Biochemist: The target is a bacterial plasmid stabilisation system protein, possibly one domain of it: MSYKVITSSETVRDIEEAVFYKEGLGVYPENVVNFKQAVVSTIRKLVDSPKIGANLSARIDEETEIKYSVIDDYILFYEIEADTVKVLRLLPAKTNWMNTILKYL

The starting minibinder is: QTLLDVQGGADEIDARYLIAYLAVSASAAQVGTEEDAERFVELMRELVEEFGESEEERELGRRVIDVALREYLGDEAADYFMRRLQ

Folding the sequences together gives this model.
Amino acid sequence: MSYKVITSSETVRDIEEAVFYKEGLGVYPENVVNFKQAVVSTIRKLVDSPKIGANLSARIDEETEIKYSVIDDYILFYEIEADTVKVLRLLPAKTNWMNTILKYL
Amino acid sequence: QTLLDVQGGADEIDARYLIAYLAVSASAAQVGTEEDAERFVELMRELVEEFGESEEERELGRRVIDVALREYLGDEAADYFMRRLQ
Repeated sequence: MSYKVITSSETVRDIEEAVFYKEGLGVYPENVVNFKQAVVSTIRKLVDSPKIGANLSARIDEETEIKYSVIDDYILFYEIEADTVKVLRLLPAKTNWMNTILKYL
Repeated sequence: QTLLDVQGGADEIDARYLIAYLAVSASAAQVGTEEDAERFVELMRELVEEFGESEEERELGRRVIDVALREYLGDEAADYFMRRLQ
């Protein structure tokens, strides 16, 4: 069974910012390529098997349907509504992402 | 940003657009030989098929790929690869 996956404009900007940041740090070009490929791979998994991802509720002690996947040093947040997956944000793991994600609870 | 412009600035986009855009941009950086170019063409054909079975959906996929190719490889290379996808 395949899900329709939609991506928020915030996520698109999050991805662009992540790529720009990694390029600006002088990260070796292969690492940027690998990151883009990891994002693609993760989104493809959401098309086929979005329920396998981790539950945010286990991590923050809140009742929420938000799930997450780790991509390199970033966390992809998403939720499942019927046959649709909504990708919410892609945030650096080492930042205060909890304050950002609370708006979606 | 170019991807949101393709969808007319919508608040949400179909993730297939994002997949195609990122996959092309990542693979374009790695094309160095004729064998790489052939694999790249096959990857792009698979991306078009991933958009769907209808010609309308496949045309959308080709438009996203065209945008990515022009941004990362320039117009001459984009024209070449787009002919290969027809």

Structural biologist: Every structure and binding outcome here is computed rather than measured.

Biochemist: Binder Ala15 rests against target Val5, and their backbones hydrogen-bond. Would Ala15Phe be an upgrade?

Structural biologist: No, a large predicted downgrade. The ring keeps those contacts and reaches target Ile43 and Val47. Added contacts don't explain the drop, though the bulk may strain the fit.

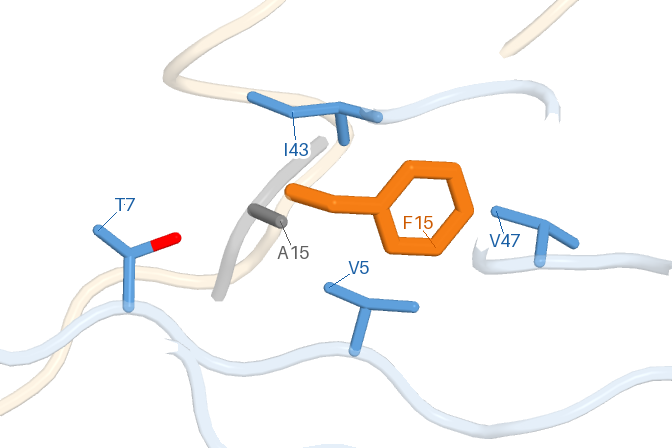
Ala15Phe, with the old side chain gray, the new one orange, and target Val5, Thr7, Ile43 and Val47 blue. These views use one predicted model apiece and draw its polar contacts as dashes; the description keeps to bonds found in a majority of the models.

Biochemist: Binder Ile19 lies against target Ile43 and Arg44. After Ile19Glu, does binding go down?

Structural biologist: Yes, predicted binding falls sharply. Glutamate forms a salt bridge with target Arg44 and meets Val40, but leaves Ile43. A charge pair apparently cannot replace that hydrophobic packing.

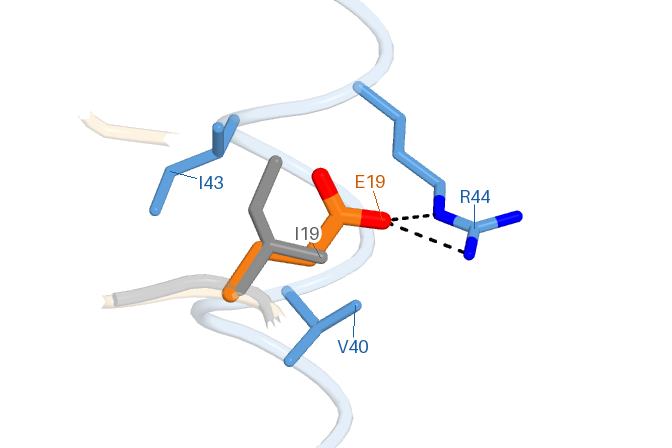
Ile19Glu beside target Val40, Ile43 and Arg44.

Biochemist: Binder Leu18 contacts target Thr7, Ile15 and Ile43, while binder Leu47 grazes target Arg44. Before I order Leu18Val/Leu47Ala, does it hurt?

Structural biologist: Yes, modelled binding suffers. Val18 retains only target Thr7, and Ala47 has no stable contact. Valine probably falls short of the isoleucines, but neither swap is tested alone.

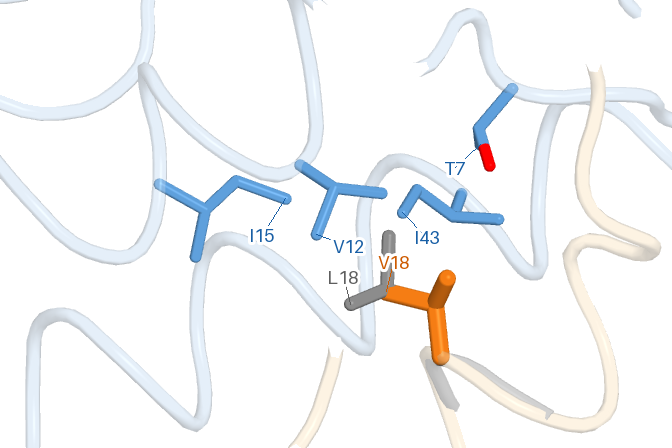
Leu18Val with target Thr7, Val12, Ile15 and Ile43.

Biochemist: Binder Gly32 has no lasting target contact, and Tyr72 only brushes target Lys36. Would Gly32Arg/Tyr72Glu be an upgrade?

Structural biologist: Yes, a predicted upgrade, and this variant becomes the current lead. Glu72 forms a salt bridge with target Lys36, while Arg32 finds no steady partner. The charge pair may help, though I cannot separate the two swaps.

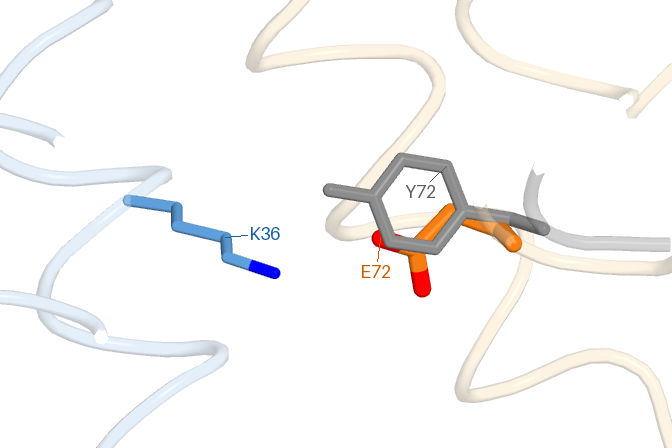
Tyr72Glu beside target Lys36.

Biochemist: Binder Glu50 has a salt bridge to target Arg44. Does binding drop with Glu50Met?

Structural biologist: No, it is predicted to stay level, so Glu50 remains. Methionine hardly reaches that arginine, suggesting the bridge is dispensable.

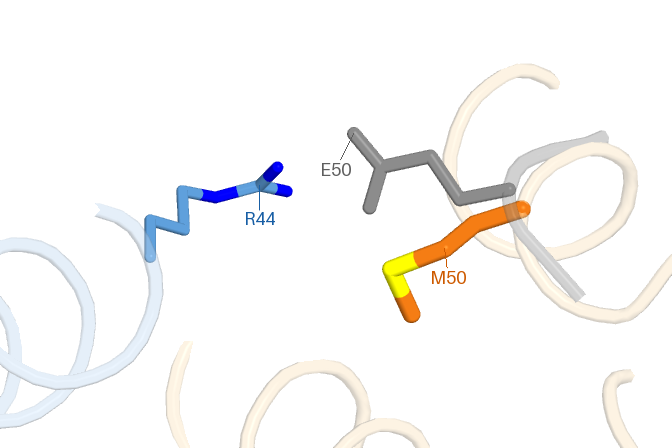
Glu50Met beside target Arg44.

Biochemist: Binder Ala29 just grazes target Val33. Before Ala29Glu goes on the order sheet, does it hurt?

Structural biologist: No, it's essentially neutral in the model, and isn't kept. Glu29 meets target Val33 and pairs with Lys36, but approaches the target's negative Glu23, while binder Glu72 loses its bridge. It probably just trades one charge pair for another.

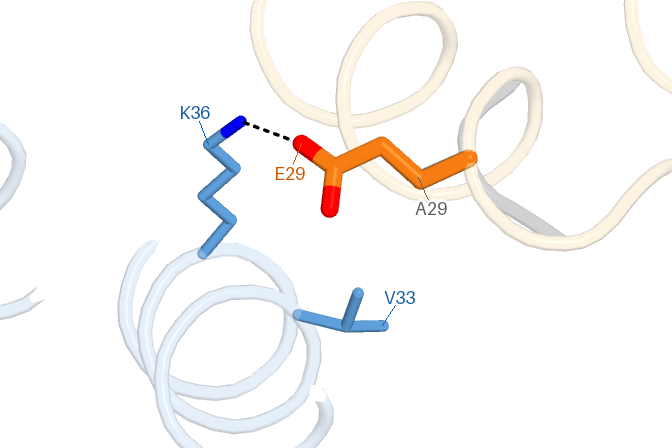
Ala29Glu with target Val33 and Lys36.

Biochemist: Binder Phe40, in the third helix, has no stable target contact. Suppose someone makes Phe40Leu. Is that an upgrade?

Structural biologist: Yes, a computed upgrade, and it joins the current lead. Leu40 also stays off the target, but binder Leu4 gains contact with target Arg13, and binder Leu22 with target Lys36. The effect may be indirect, through how the helices settle.

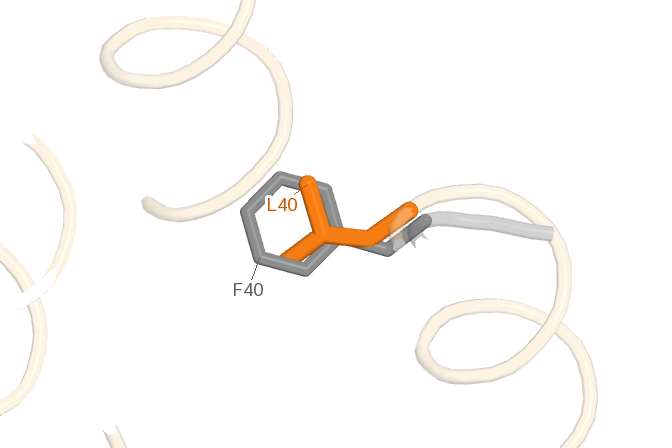
Phe40Leu, with no target residue close enough to draw.

Biochemist: Binder Glu12, on the strand, leans on target Ile6. Does Glu12Met lower binding?

Structural biologist: No, predicted binding holds level, and Glu12 stays. Methionine spreads across target Ile6, Thr7, Ser8 and Lys86, but the wider coverage brings no evident benefit.

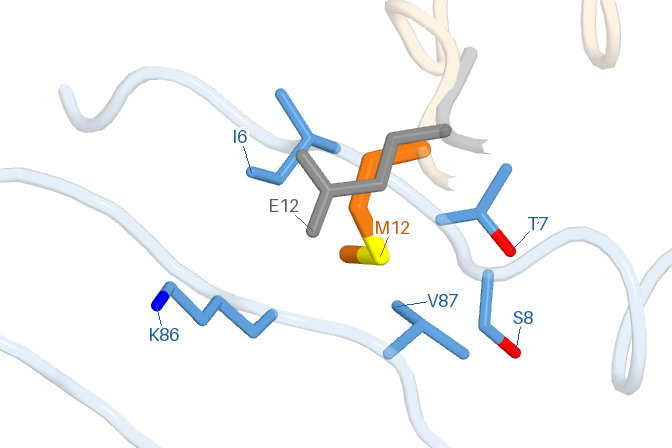
Glu12Met with target Ile6, Thr7, Ser8 and Lys86.

Biochemist: In the current lead, Gln1 has no steady target partner. Would ordering Gln1Met cost me binding?

Structural biologist: No, it's expected to be neutral, so it is left out. Methionine touches target Glu16, but a chain end may be too mobile to contribute much.

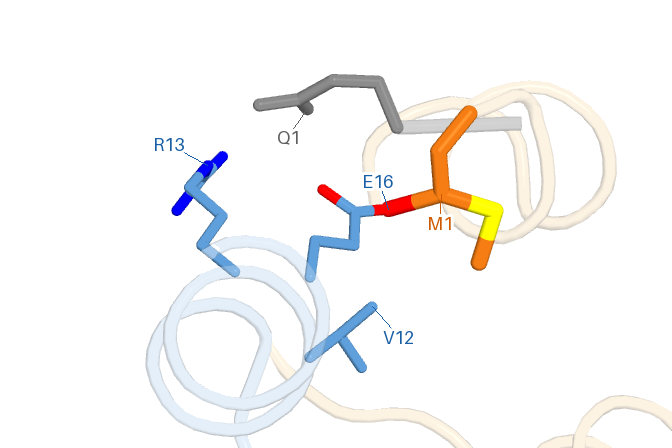
Gln1Met near target Val12, Arg13 and Glu16.

Biochemist: Binder Asp11 and target Ser9 share a backbone hydrogen bond. Would Asp11Asn be an upgrade?

Structural biologist: No, more of a wash in the prediction, and Asp11 stays. Asparagine preserves the bond, which presumably needs no side-chain charge.

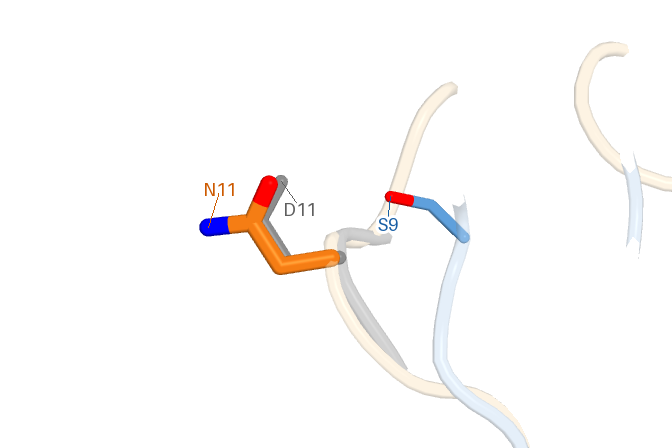
Asp11Asn beside target Ser9.

Biochemist: Binder Asp14 lightly touches target Lys4, Val5 and Ile6. After Asp14Leu, does binding go down?

Structural biologist: Yes, modelled binding drops steeply. Leucine sits against target Thr7 and Ser8, binder Asp11 switches its backbone bond from target Ser9 to Thr7, and binder Leu4 leaves target Ser9 and Arg13. The strand pairing seems to slip out of its original register.

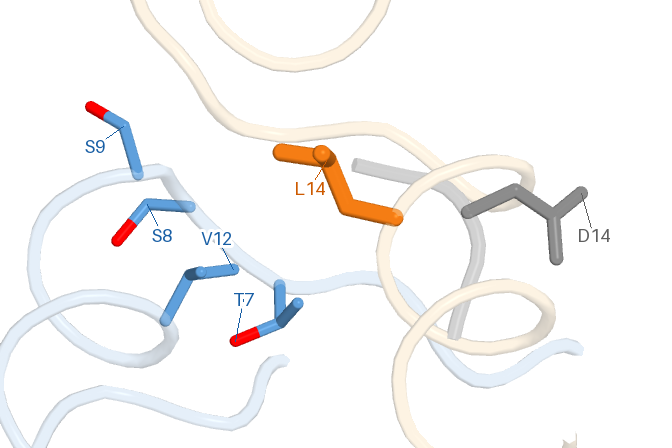
Asp14Leu near target Thr7, Ser8, Ser9 and Val12, with the old binder laid onto the new pose.

Biochemist: Binder Ala26 nestles against target Lys36. Before I order Ala26Glu, does it hurt?

Structural biologist: Yes, predicted binding suffers badly. Glutamate adds contact with target Val33 and a hydrogen bond to Gln37, but binder Leu22 loses target Ile15 and Lys36. The longer side chain may prop the helix away.

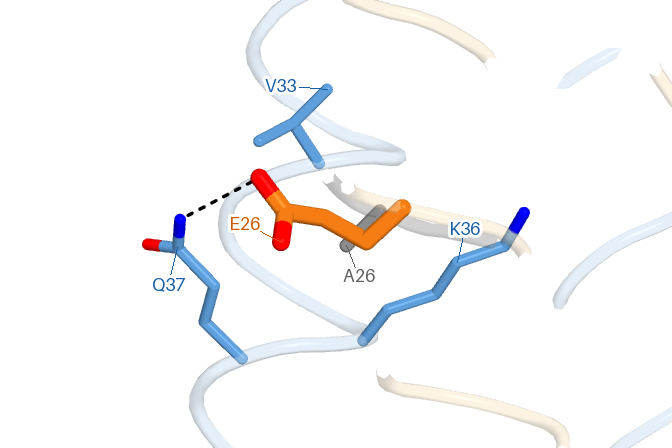
Ala26Glu with target Val33, Lys36 and Gln37.

Biochemist: Binder Ile13 pairs backbone to backbone with target Thr7. Is Ile13Val an upgrade?

Structural biologist: No, a computed wash, so Ile13 remains. Valine keeps the pairing and adds another hydrogen bond to that threonine. Both are beta-branched residues, probably similarly suited to a strand.

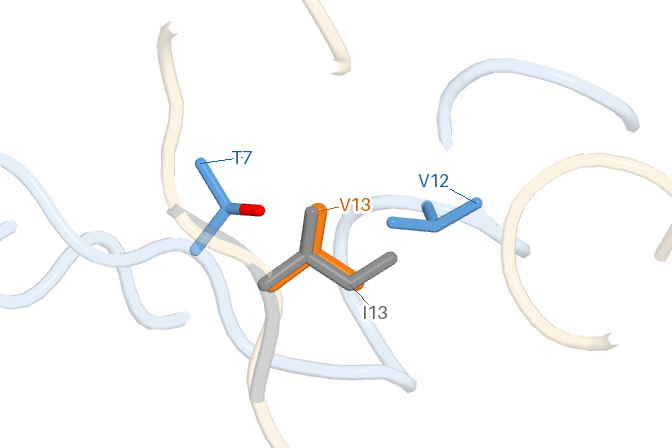
Ile13Val with target Thr7 and Val12.

Biochemist: Binder Glu72 bridges to target Lys36, while binder Phe81 has no lasting target contact. Does binding fall with Glu72Val/Phe81Tyr?

Structural biologist: No, it stays level in the model, and neither swap is kept. Neither new residue holds onto the target. Unless Tyr81 compensates, the bridge matters little, which cautions against crediting it for the earlier gain.

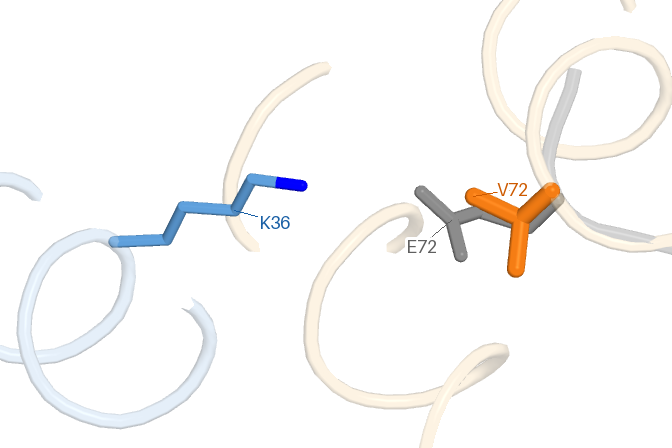
Glu72Val beside target Lys36.

Biochemist: Binder Leu3 now rests on target Val12. If I put Leu3Phe on the order sheet, does it hurt?

Structural biologist: No, it's actually predicted to help, and it enters the current lead. Phenylalanine contacts the same valine, binder Glu12 gains a salt bridge with target Lys86, and binder Leu22 loses target Lys36. The broader ring may cover the valine better.

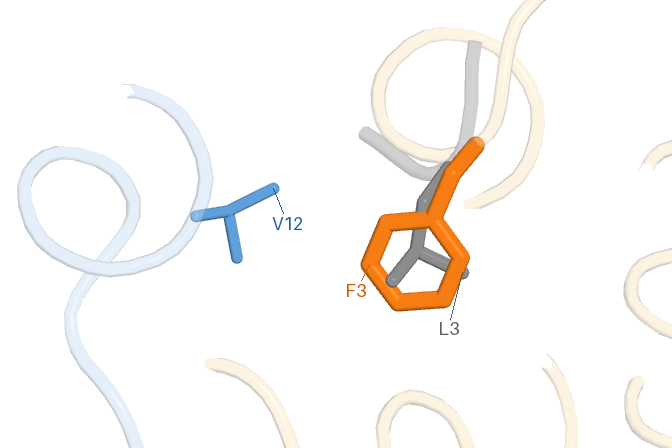
Leu3Phe beside target Val12.

Biochemist: Binder Ala23 skims target Val40. Would Ala23Gln be an upgrade?

Structural biologist: No, a predicted wash, so Ala23 stays. Glutamine lies against target Val40 and hydrogen-bonds to Arg44, but binder Leu18 loses target Ile43. The changes may cancel.

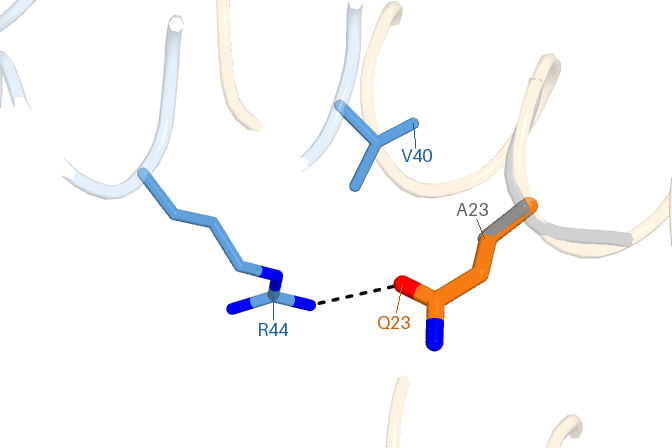
Ala23Gln with target Val40 and Arg44.

Biochemist: Binder Asp14 still brushes target Lys4, Val5 and Ile6, and binder Glu72 pairs with target Lys36. Does Asp14Leu/Glu72Gln reduce binding?

Structural biologist: Yes, computed binding falls a long way. Leu14 meets target Thr7, Ser8 and Val12, Gln72 loses the bridge, and binder Phe3 leaves target Val12. The strand pairing shifts again, making Asp14Leu the likely cause, given its effect alone.

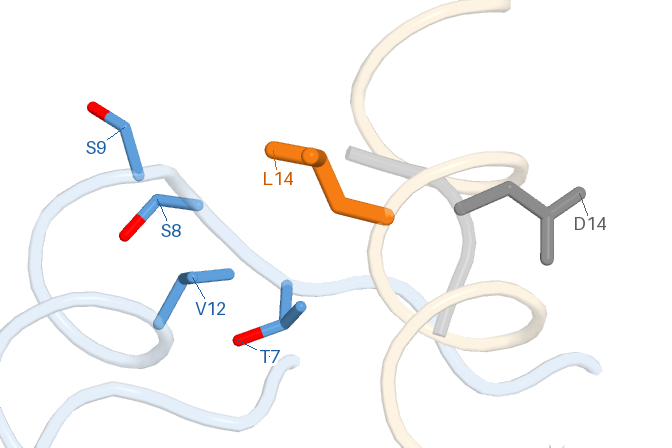
Asp14Leu near target Thr7, Ser8, Ser9 and Val12, with the old binder overlaid on the new pose.

Biochemist: Binder Glu53 sits in a loop without steady target contact. Before I order Glu53Asp, does it hurt?

Structural biologist: No, the prediction is essentially neutral, and Glu53 remains. Aspartate keeps the charge and likewise has no partner, so probably little changes.

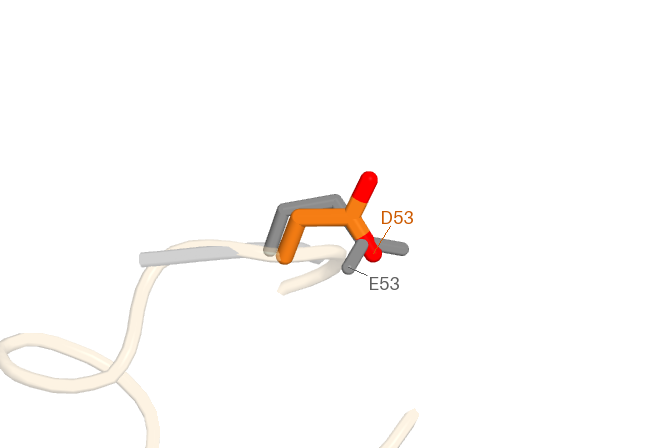
Glu53Asp, with no target residue near enough to show.

Biochemist: Binder Ala26 still sits against target Lys36. Suppose someone makes Ala26Trp. Would that be an upgrade?

Structural biologist: No, a large predicted downgrade. Tryptophan touches target Lys36 and Val40, but binder Leu18 loses target Ile15 and Ile43, and binder Asp11 loses its bond to target Ser9. As with glutamate, bulk here seems to dislodge other contacts.

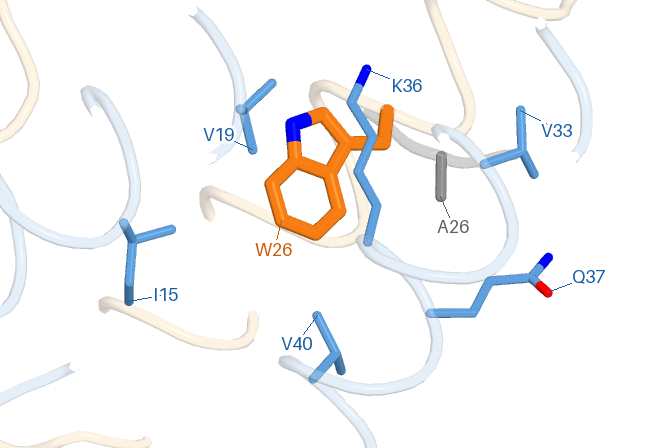
Ala26Trp with target Ile15, Val19, Val33, Lys36, Gln37 and Val40.

Biochemist: Which variant is best overall?

Structural biologist: The one carrying Leu3Phe/Gly32Arg/Phe40Leu/Tyr72Glu. Its predicted binding is far better than the start's, and its interface is confidently modelled. Its sequence is: QTFLDVQGGADEIDARYLIAYLAVSASAAQVRTEEDAERLVELMRELVEEFGESEEERELGRRVIDVALREELGDEAADYFMRRLQ

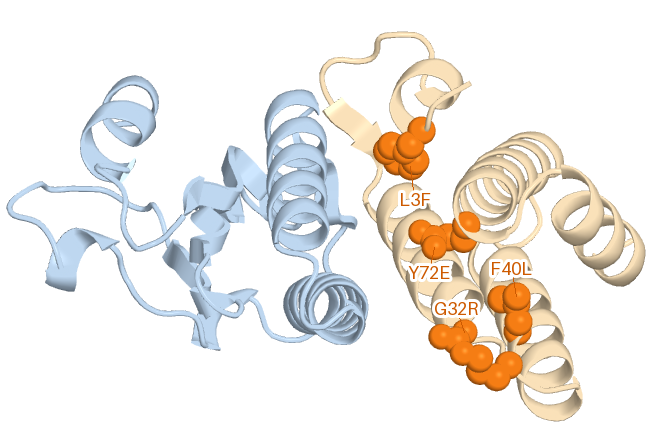
The final complex, with the target pale blue, the binder pale orange and side chains that differ from the start as orange spheres.

Biochemist: So what does this target want from a binder?

Structural biologist: The predictions favor a paired strand beside a hydrophobic helix face. The backbones of binder Asp11, Ile13 and Ala15 bond to target Ser9, Thr7 and Val5, respectively. Conservative swaps at binder positions 11 and 13 are tolerated, but Asp14 is worth keeping, since leucine there shifts the pairing.

On the helix, they favor sizeable aliphatic side chains, with binder Leu18, Ile19 and Leu22 covering target Ile15, Val39, Val40 and Ile43, although Leu22 itself is never varied. Elsewhere in the binder, they prefer phenylalanine at 3, over target Val12, leucine at 40, and Arg32 together with Glu72. The salt bridges to target Lys36 and Arg44 each look dispensable.

The predictions argue against a negative charge at binder position 19, probably against shortening Leu18, and against enlarging Ala15 or Ala26. At those two positions they favor a small side chain, even when a larger one touches more of the target.